# Shaping a nanobody against a tapeworm thioredoxin domain

The surface covered by this nanobody was a helix and its neighboring loops on a thioredoxin domain-containing protein from the tapeworm family Hymenolepididae. All structures and binding effects here were computed, so even the plausible ones remain predictions.

Target: MSVMLLRKVISLASRVPASAPQNAISFSVANFAKRTGIVHVQNYKEFKEICIDNEAPVIADFFASWCKPCAELSRRFDFLMEKYEDKVCLAKVDIDKVDEIISEYEILATPTVIAIKNGKEVSRFTGLKESEVIEKFIKEHTN

Starting nanobody: DVQLVESGGGLVQPGGSLRLSCAASESISSFIVMAWYRQGPGEQRELVAVIYRGGSTKYADSVKGRFTISRDNAKNMVYLLMSNLRPEDTAVYYCNRGADEPWGQGTQVTVSS

Structure prediction before any mutation:
């Protein structure tokens, strides 16, 4: 059984009468040194914070809502990320919301997936891939 | 369902010019990217030129400096101006929004030596 309730552990921690420590404070926006798991990027500022300034490895999935292969790729990523969500950040970037970054990374087709480490692109692929190929890509960039 | 119709291809001598057109069945102003691809005989389809909603462009190395992509949102048109054509530019040319299905029939460009 999936332990998606681990995500609810954060919710439980917020409901628990947390003694003294301000657990919510440790998640302040100014503290993005290392962010993992699935994150939806809404604009350029968030892209910089999540994908560039992140100490964790980042896999940026550039998708569009009208792109049918993108939807299937995203579903495969969601499933695979259950194994890697504490090791890598999957940043879902809607191409319709982040125009300027798309040209900066030369996103020529959707879907395009770019591995970013220490603010720099290290690898990419374009198009829908089989889950085995996707998982190999994730593994290669979780170090 | 966006339909894209390519036109403007033909037979041209090396060094010549052609302007390809891509007519869209819907407003292209909502598209953040439009692109031209080409496919030579027995080859895979390859990206040739890209134009983003903000006007930025990118070109394959093999055509940089010779081809110009543009868009006219008011007319729902995307264009590819091809100059100084070479025999290796011979291909069927397609327009698309990010390599998405469906593809049009394309327009044939033949550069005769």
């Amino acid at each position: 059984m999936s332990v998606m309730l681990l995500r609810k552990v954060i919710s439980l921690a917020s409901r628990v009468p947390a003694s003294a420590p301000q657990n919510a404070i440790s998640f302040s926006v100014a503290n993005f040194a290392k962010r993992t798991g699935i994150v939806h990027v809404q604009n350029y500022k968030e892209f910089k914070e999540i994908c560039i300034d992140n100490e964790a490895p980042v896999i940026a999935d550039f998708f569009a809502s009208w792109c049918k292969p993108c939807a299937e790729l995203s579903r495969r990523f969601d499933f695979l990320m259950e194994k890697y969500e504490d090791k890598v950040c999957l940043a879902k970037v809607d191409i319709d919301k982040v125009d300027e970054i798309i040209s900066e990374y030369e996103i020529l087709a959707t879907p395009t997936v770019i591995a970013i480490k220490n603010g720099k692109e290290v690898s990419r692929f374009t198009g829908l891939k089989e889950s085995e190929v996707i998982e190999k890509f994730i593994k290669e960039h979780t170090n | 369902d966006v339909q894209l119709v390519e036109s403007g291809g033909g037979l041209v001598q090396p060094g010549g010019s052609l302007r390809l057109s891509c007519a869209a069945s819907e407003s292209i102003s909502s598209f953040i990217v439009m692109a031209w691809y080409r496919q030579g005989p027995g080859e895979q389809r390859e990206l040739v030129a890209v134009i983003y909603r903000g006007g930025s462009t990118k070109y394959a190395d093999s055509v940089k400096g010779r081809f110009t992509i543009s868009r006219d949102n008011a007319k729902n048109m995307v264009y590819l101006l091809m100059s100084n054509l070479r025999p290796e530019d011979t291909a069927v040319y397609y327009c698309n929004r990010g390599a998405d299905e469906p593809w049009g029939q394309g327009t044939q460009v033949t550069v005769s030596s």

Residues are numbered sequentially along each chain, without an antibody numbering scheme. Each design was compared with the working design, the best up to that point. Initially this was the starting nanobody, which could not be placed reliably on the target.

## CDR2, CDR1 and the target's helix

Predicted binding under Y52→F and R53→H was impaired. The pair removed a hydroxyl and most of a positive charge from CDR2, but neither version had a trustworthy pose, so contacts could not explain the loss.

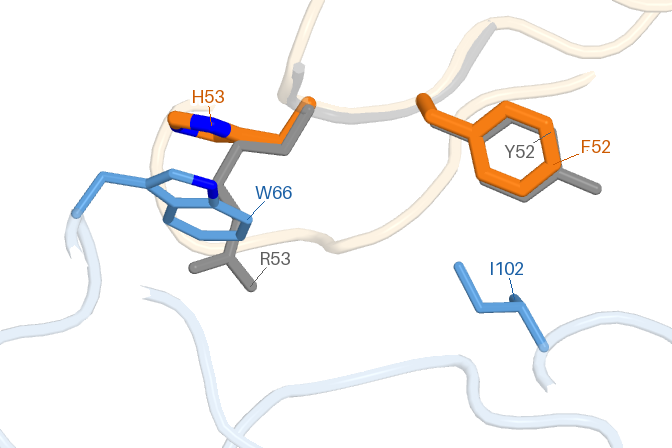
Y52→F and R53→H near target W66 and I102, with the old binder laid onto the new pose, old side chains gray, new ones orange and target residues blue. Only one of the repeated predictions is pictured each time, with dashes for its possible hydrogen bonds; only those that persist from model to model count as bonds in the text.

For S56→N, the model returned essentially unaltered binding. The longer polar side chain in CDR2 only grazed the target's S103, and the starting sequence stayed in place.

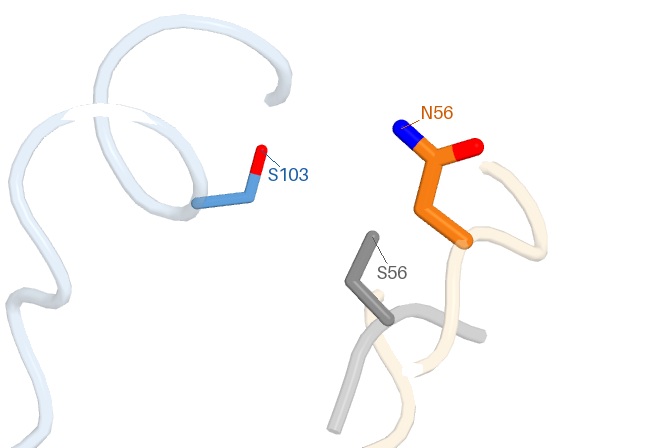
S56→N beside target S103.

Together, I32→P and G54→N made the predicted interaction stronger, and both entered the working design. A credible pose emerged, with P32 in CDR1 against the target's I95 and D96, and N54 in CDR2 hydrogen-bonded to S103 in its helix. Proline may have steadied its loop while the amide supplied a polar anchor, but their contributions could not be separated.

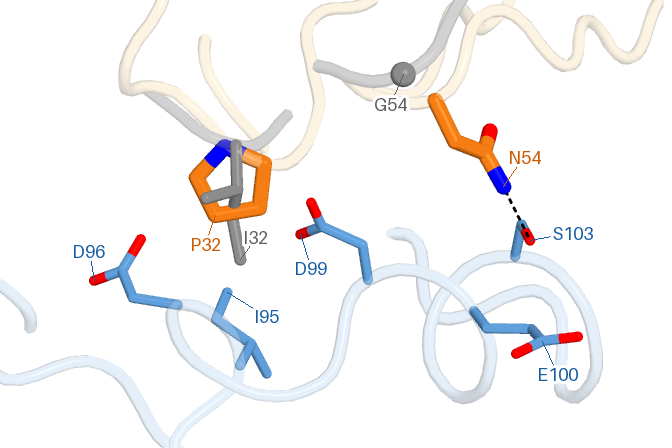
I32→P and G54→N with target I95, D96, D99, E100 and S103.

V50→Q with S56→R rendered the binder far less sticky in the model. In CDR2, V50 had rested against the target's L108 and S56 had brushed S103; afterward there was no dependable pose. A polar amide may have suited the leucine poorly, though the bulky arginine could also have been responsible.

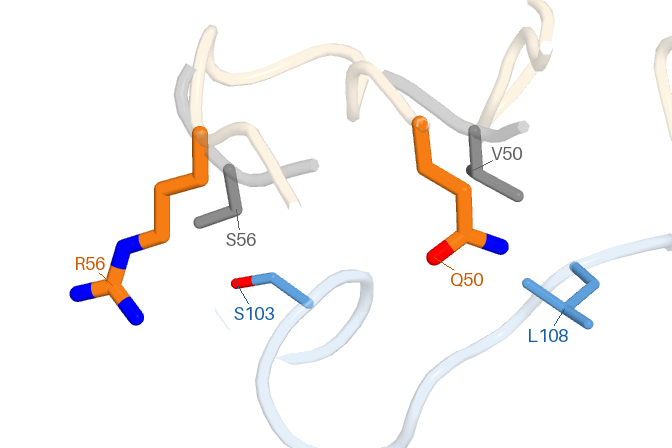
V50→Q and S56→R with target S103 and L108.

Under V50→Y and Y52→K, computed binding was severely impaired, and the pose again became uncertain. Besides V50's contact with target L108, this disturbed Y52, which had lain across the target's I102, S103, E106 and I107 and hydrogen-bonded to the I107 backbone. Crowding at 50 and loss of the ring at 52 were both plausible causes.

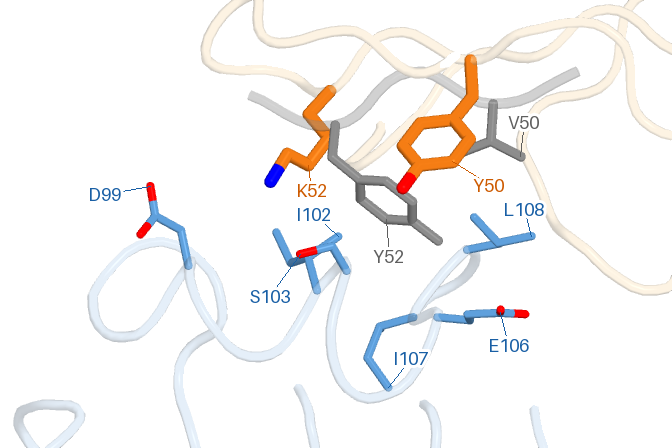
V50→Y and Y52→K with target D99, I102, S103, E106, I107 and L108.

## CDR3, CDR2 and the helix's surroundings

The prediction for R97→I was little change in binding. This CDR3 arginine had leaned on the target's W66, which isoleucine scarcely reached, while the binder's V33 gained contact with target L108. The two changes may have offset each other, and R97 was retained.

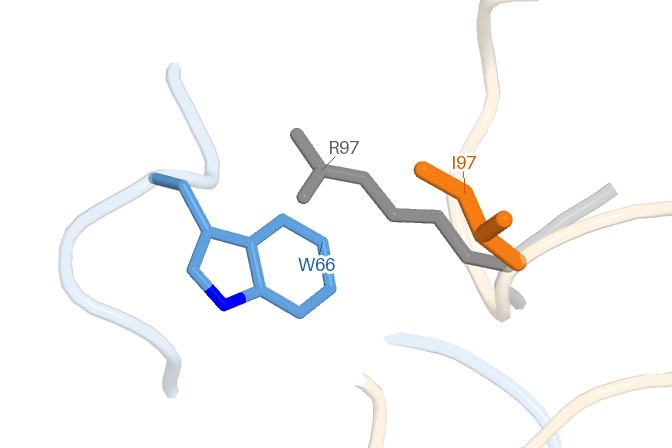
R97→I beside target W66.

Y52→W made the modelled interaction stronger and was carried forward. Tryptophan preserved the contacts with target I102, S103 and E106 and the hydrogen bond to the I107 backbone, but lay against L108 where tyrosine had lain against I107. Its broader ring probably covered this partly hydrophobic patch better while still offering a hydrogen-bond donor.

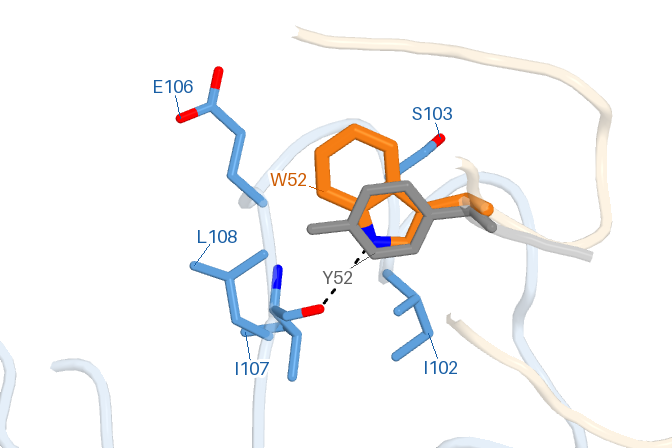
Y52→W with target I102, S103, E106, I107 and L108.

G98→Y left the binder less sticky in the prediction and was dropped. Glycine had formed a backbone-to-backbone hydrogen bond with the target's T110. Tyrosine instead touched target W66 and A109, while the binder's R97 and A99 lost their contacts with W66. The ring apparently displaced more of CDR3's grip than it replaced.

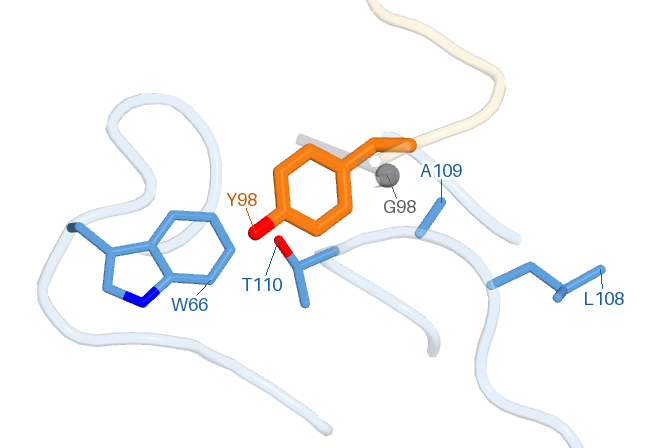
G98→Y with target W66, L108, A109 and T110.

Predicted binding under N54→Y and A99→H was greatly impaired. N54 had been hydrogen-bonded to the target's E100 and S103, and A99 in CDR3 had touched target W66. With rings at both positions, the binder could no longer be placed with confidence.

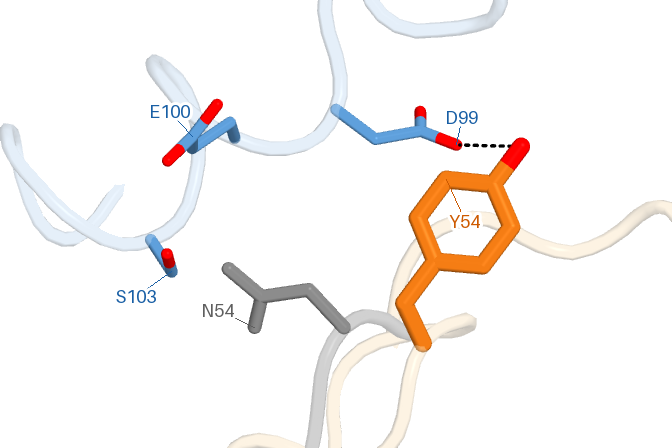
N54→Y with target D99, E100 and S103.

For N54→Y alone, the model also reported much poorer binding, so this substitution was damaging even without A99→H. Tyrosine lay against the target's D99 but made neither of asparagine's hydrogen bonds. This side of the helix seemed to prefer a compact polar partner, and N54 stayed.

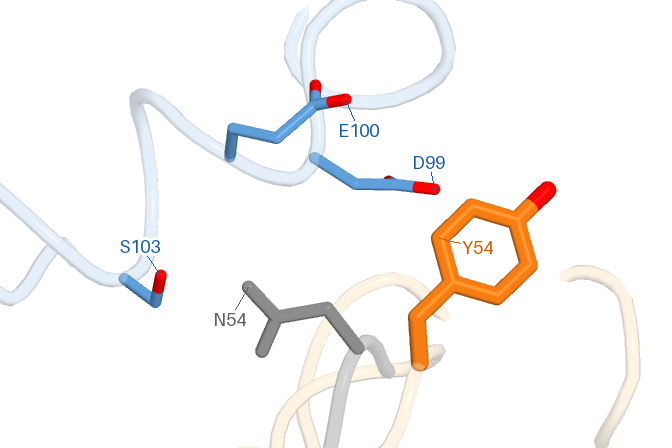
N54→Y as a single substitution, with target D99, E100 and S103.

## CDR1 and its neighbors at the target's loops

V33→G made the predicted interaction stronger and joined the working design. Valine had pressed against target L108, which glycine hardly touched, but the binder's P32 now reached that leucine. The binder's R53 traded a backbone hydrogen bond with target D96 for one with I95, and a packing contact with D99 for one with I102, while R97 lost contact with W66. Removing the branched side chain may have let the neighboring residues settle more favorably.

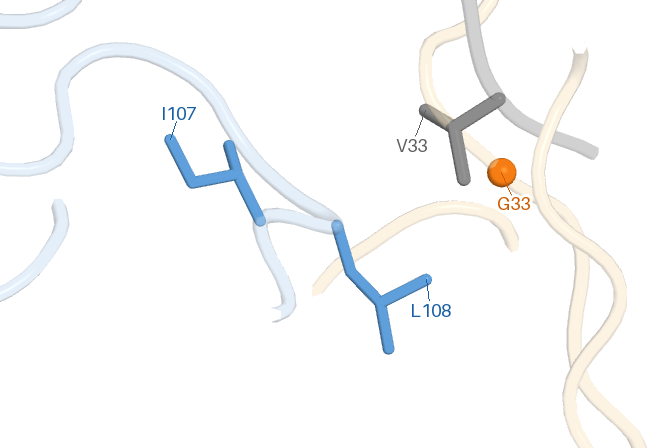
V33→G with target I107 and L108.

S30→I with G33→S rendered the binder stickier in the model, and both were kept. I30 lay against the target's W66, which serine had only skimmed. S33 contacted target L108 and hydrogen-bonded to its backbone, apparently adding a polar link without valine's bulk. The binder's F31 also gained contact with target W66, and P32 with A109. Either substitution, or both, could have driven the gain.

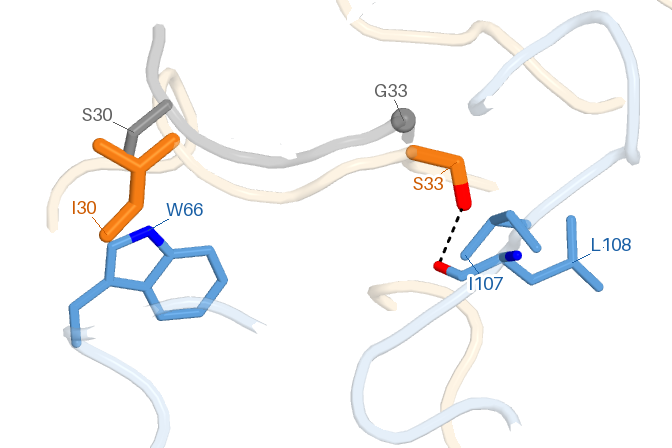
S30→I and G33→S with target W66, I107 and L108.

Under E101→Y, expected binding was preserved. Neither residue at this CDR3 position made lasting contact with the target, which probably explained the indifference. The working design kept E101.

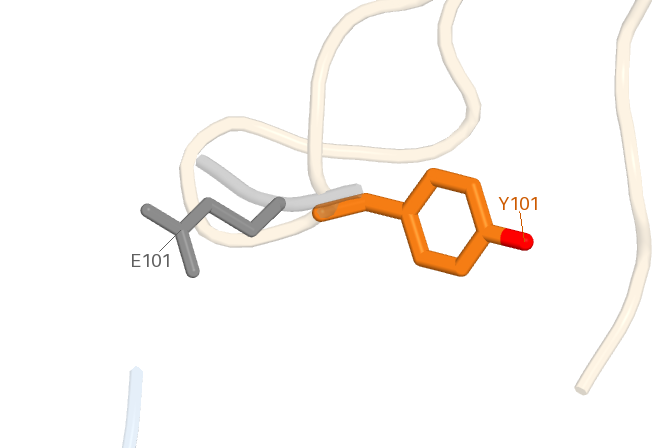
E101→Y, with no target residue close enough to be drawn.

For P32→H with N54→S, the model gave sharply impaired binding. P32 had nestled among the target's W66, I95, I102, L108 and A109; histidine retained only W66 and I95, and the binder's I30 and F31 lost W66. S54 kept the hydrogen bond to target S103 and added contact with D99. The lost contacts pointed toward histidine fitting poorly, although neither substitution was tested alone.

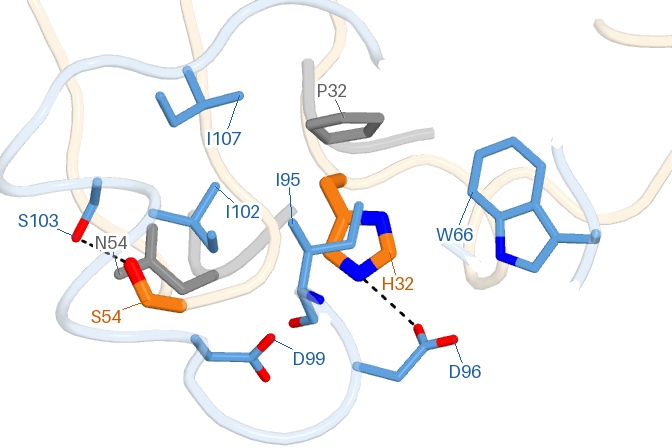
P32→H and N54→S with target W66, I95, D96, D99, I102, S103 and I107.

## CDR2 along the helix and the following loop

W52→L and R53→N made the computed interaction far weaker and left no reliable pose. W52 had spanned the target from I102 to L108. R53 had formed salt bridges with target D96 and D99, hydrogen-bonded to the I95 backbone and touched I102. Leucine lacked the ring and its donor, and asparagine the charge and reach, so either could have hurt.

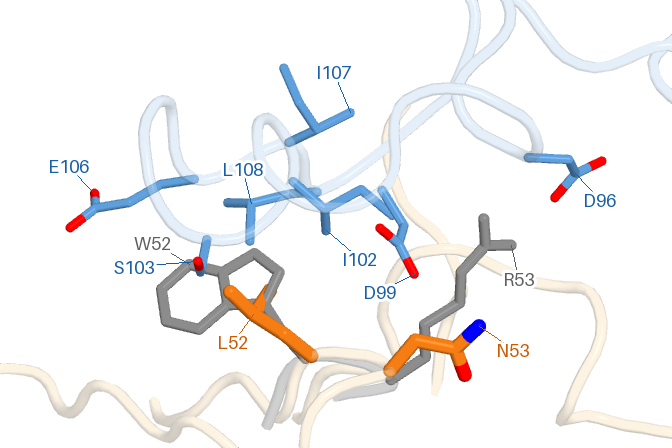
W52→L and R53→N with target D96, D99, I102, S103, E106, I107 and L108.

V50→A rendered the binder less sticky in the prediction and was rejected. Alanine made only marginal contact with the target's L108, suggesting that valine's additional carbons filled useful space against it.

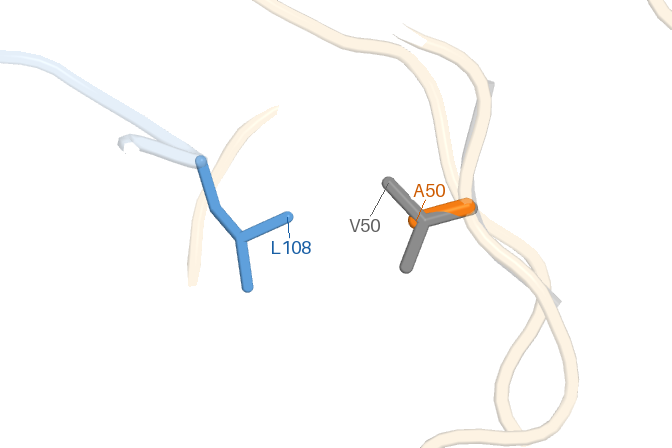
V50→A beside target L108.

## The whole interface

The best design carried S30→I, I32→P, V33→S, Y52→W and G54→N. It was predicted to bind far better than the starting nanobody, with a confidently modelled interface.

Final nanobody: DVQLVESGGGLVQPGGSLRLSCAASESISIFPSMAWYRQGPGEQRELVAVIWRNGSTKYADSVKGRFTISRDNAKNMVYLLMSNLRPEDTAVYYCNRGADEPWGQGTQVTVSS

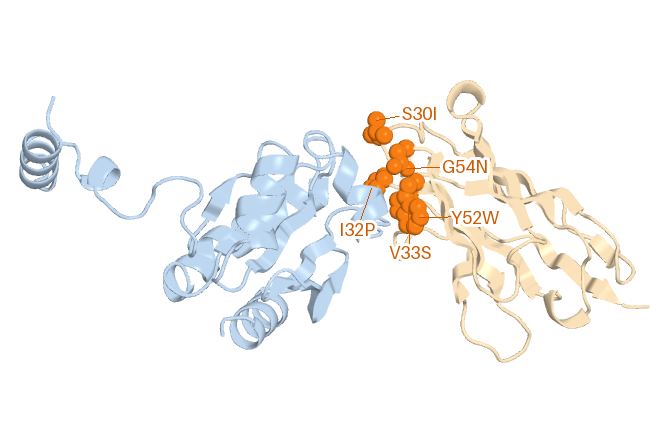
The whole final complex, with the target pale blue, the binder pale orange and side chains that differ from the start as orange spheres.

The predictions favored hydrophobic cover from CDR1: I30 and F31 against the target's W66, and a compact P32 between that tryptophan and target I95, I102, L108 and A109. Beside the target's L108, they favored a small residue at binder position 33, with serine able to bond to the backbone, and a medium-sized hydrophobic one such as valine at 50.

Along the helix and following loop, the model preferred a broad aromatic donor at binder position 52, reaching the target's I107 backbone, and a compact polar residue at 54, facing S103. Positive side chains complemented the target's acids, with R53 meeting D96 and D99, and K58, which was never varied, meeting E106.

The predictions argued against tyrosine at binder positions 54 or 98 and against shrinking V50. More tentatively, because these substitutions came in pairs, they discouraged histidine at 32, large or polar residues at 50, and giving up the ring at 52 or the arginine at 53.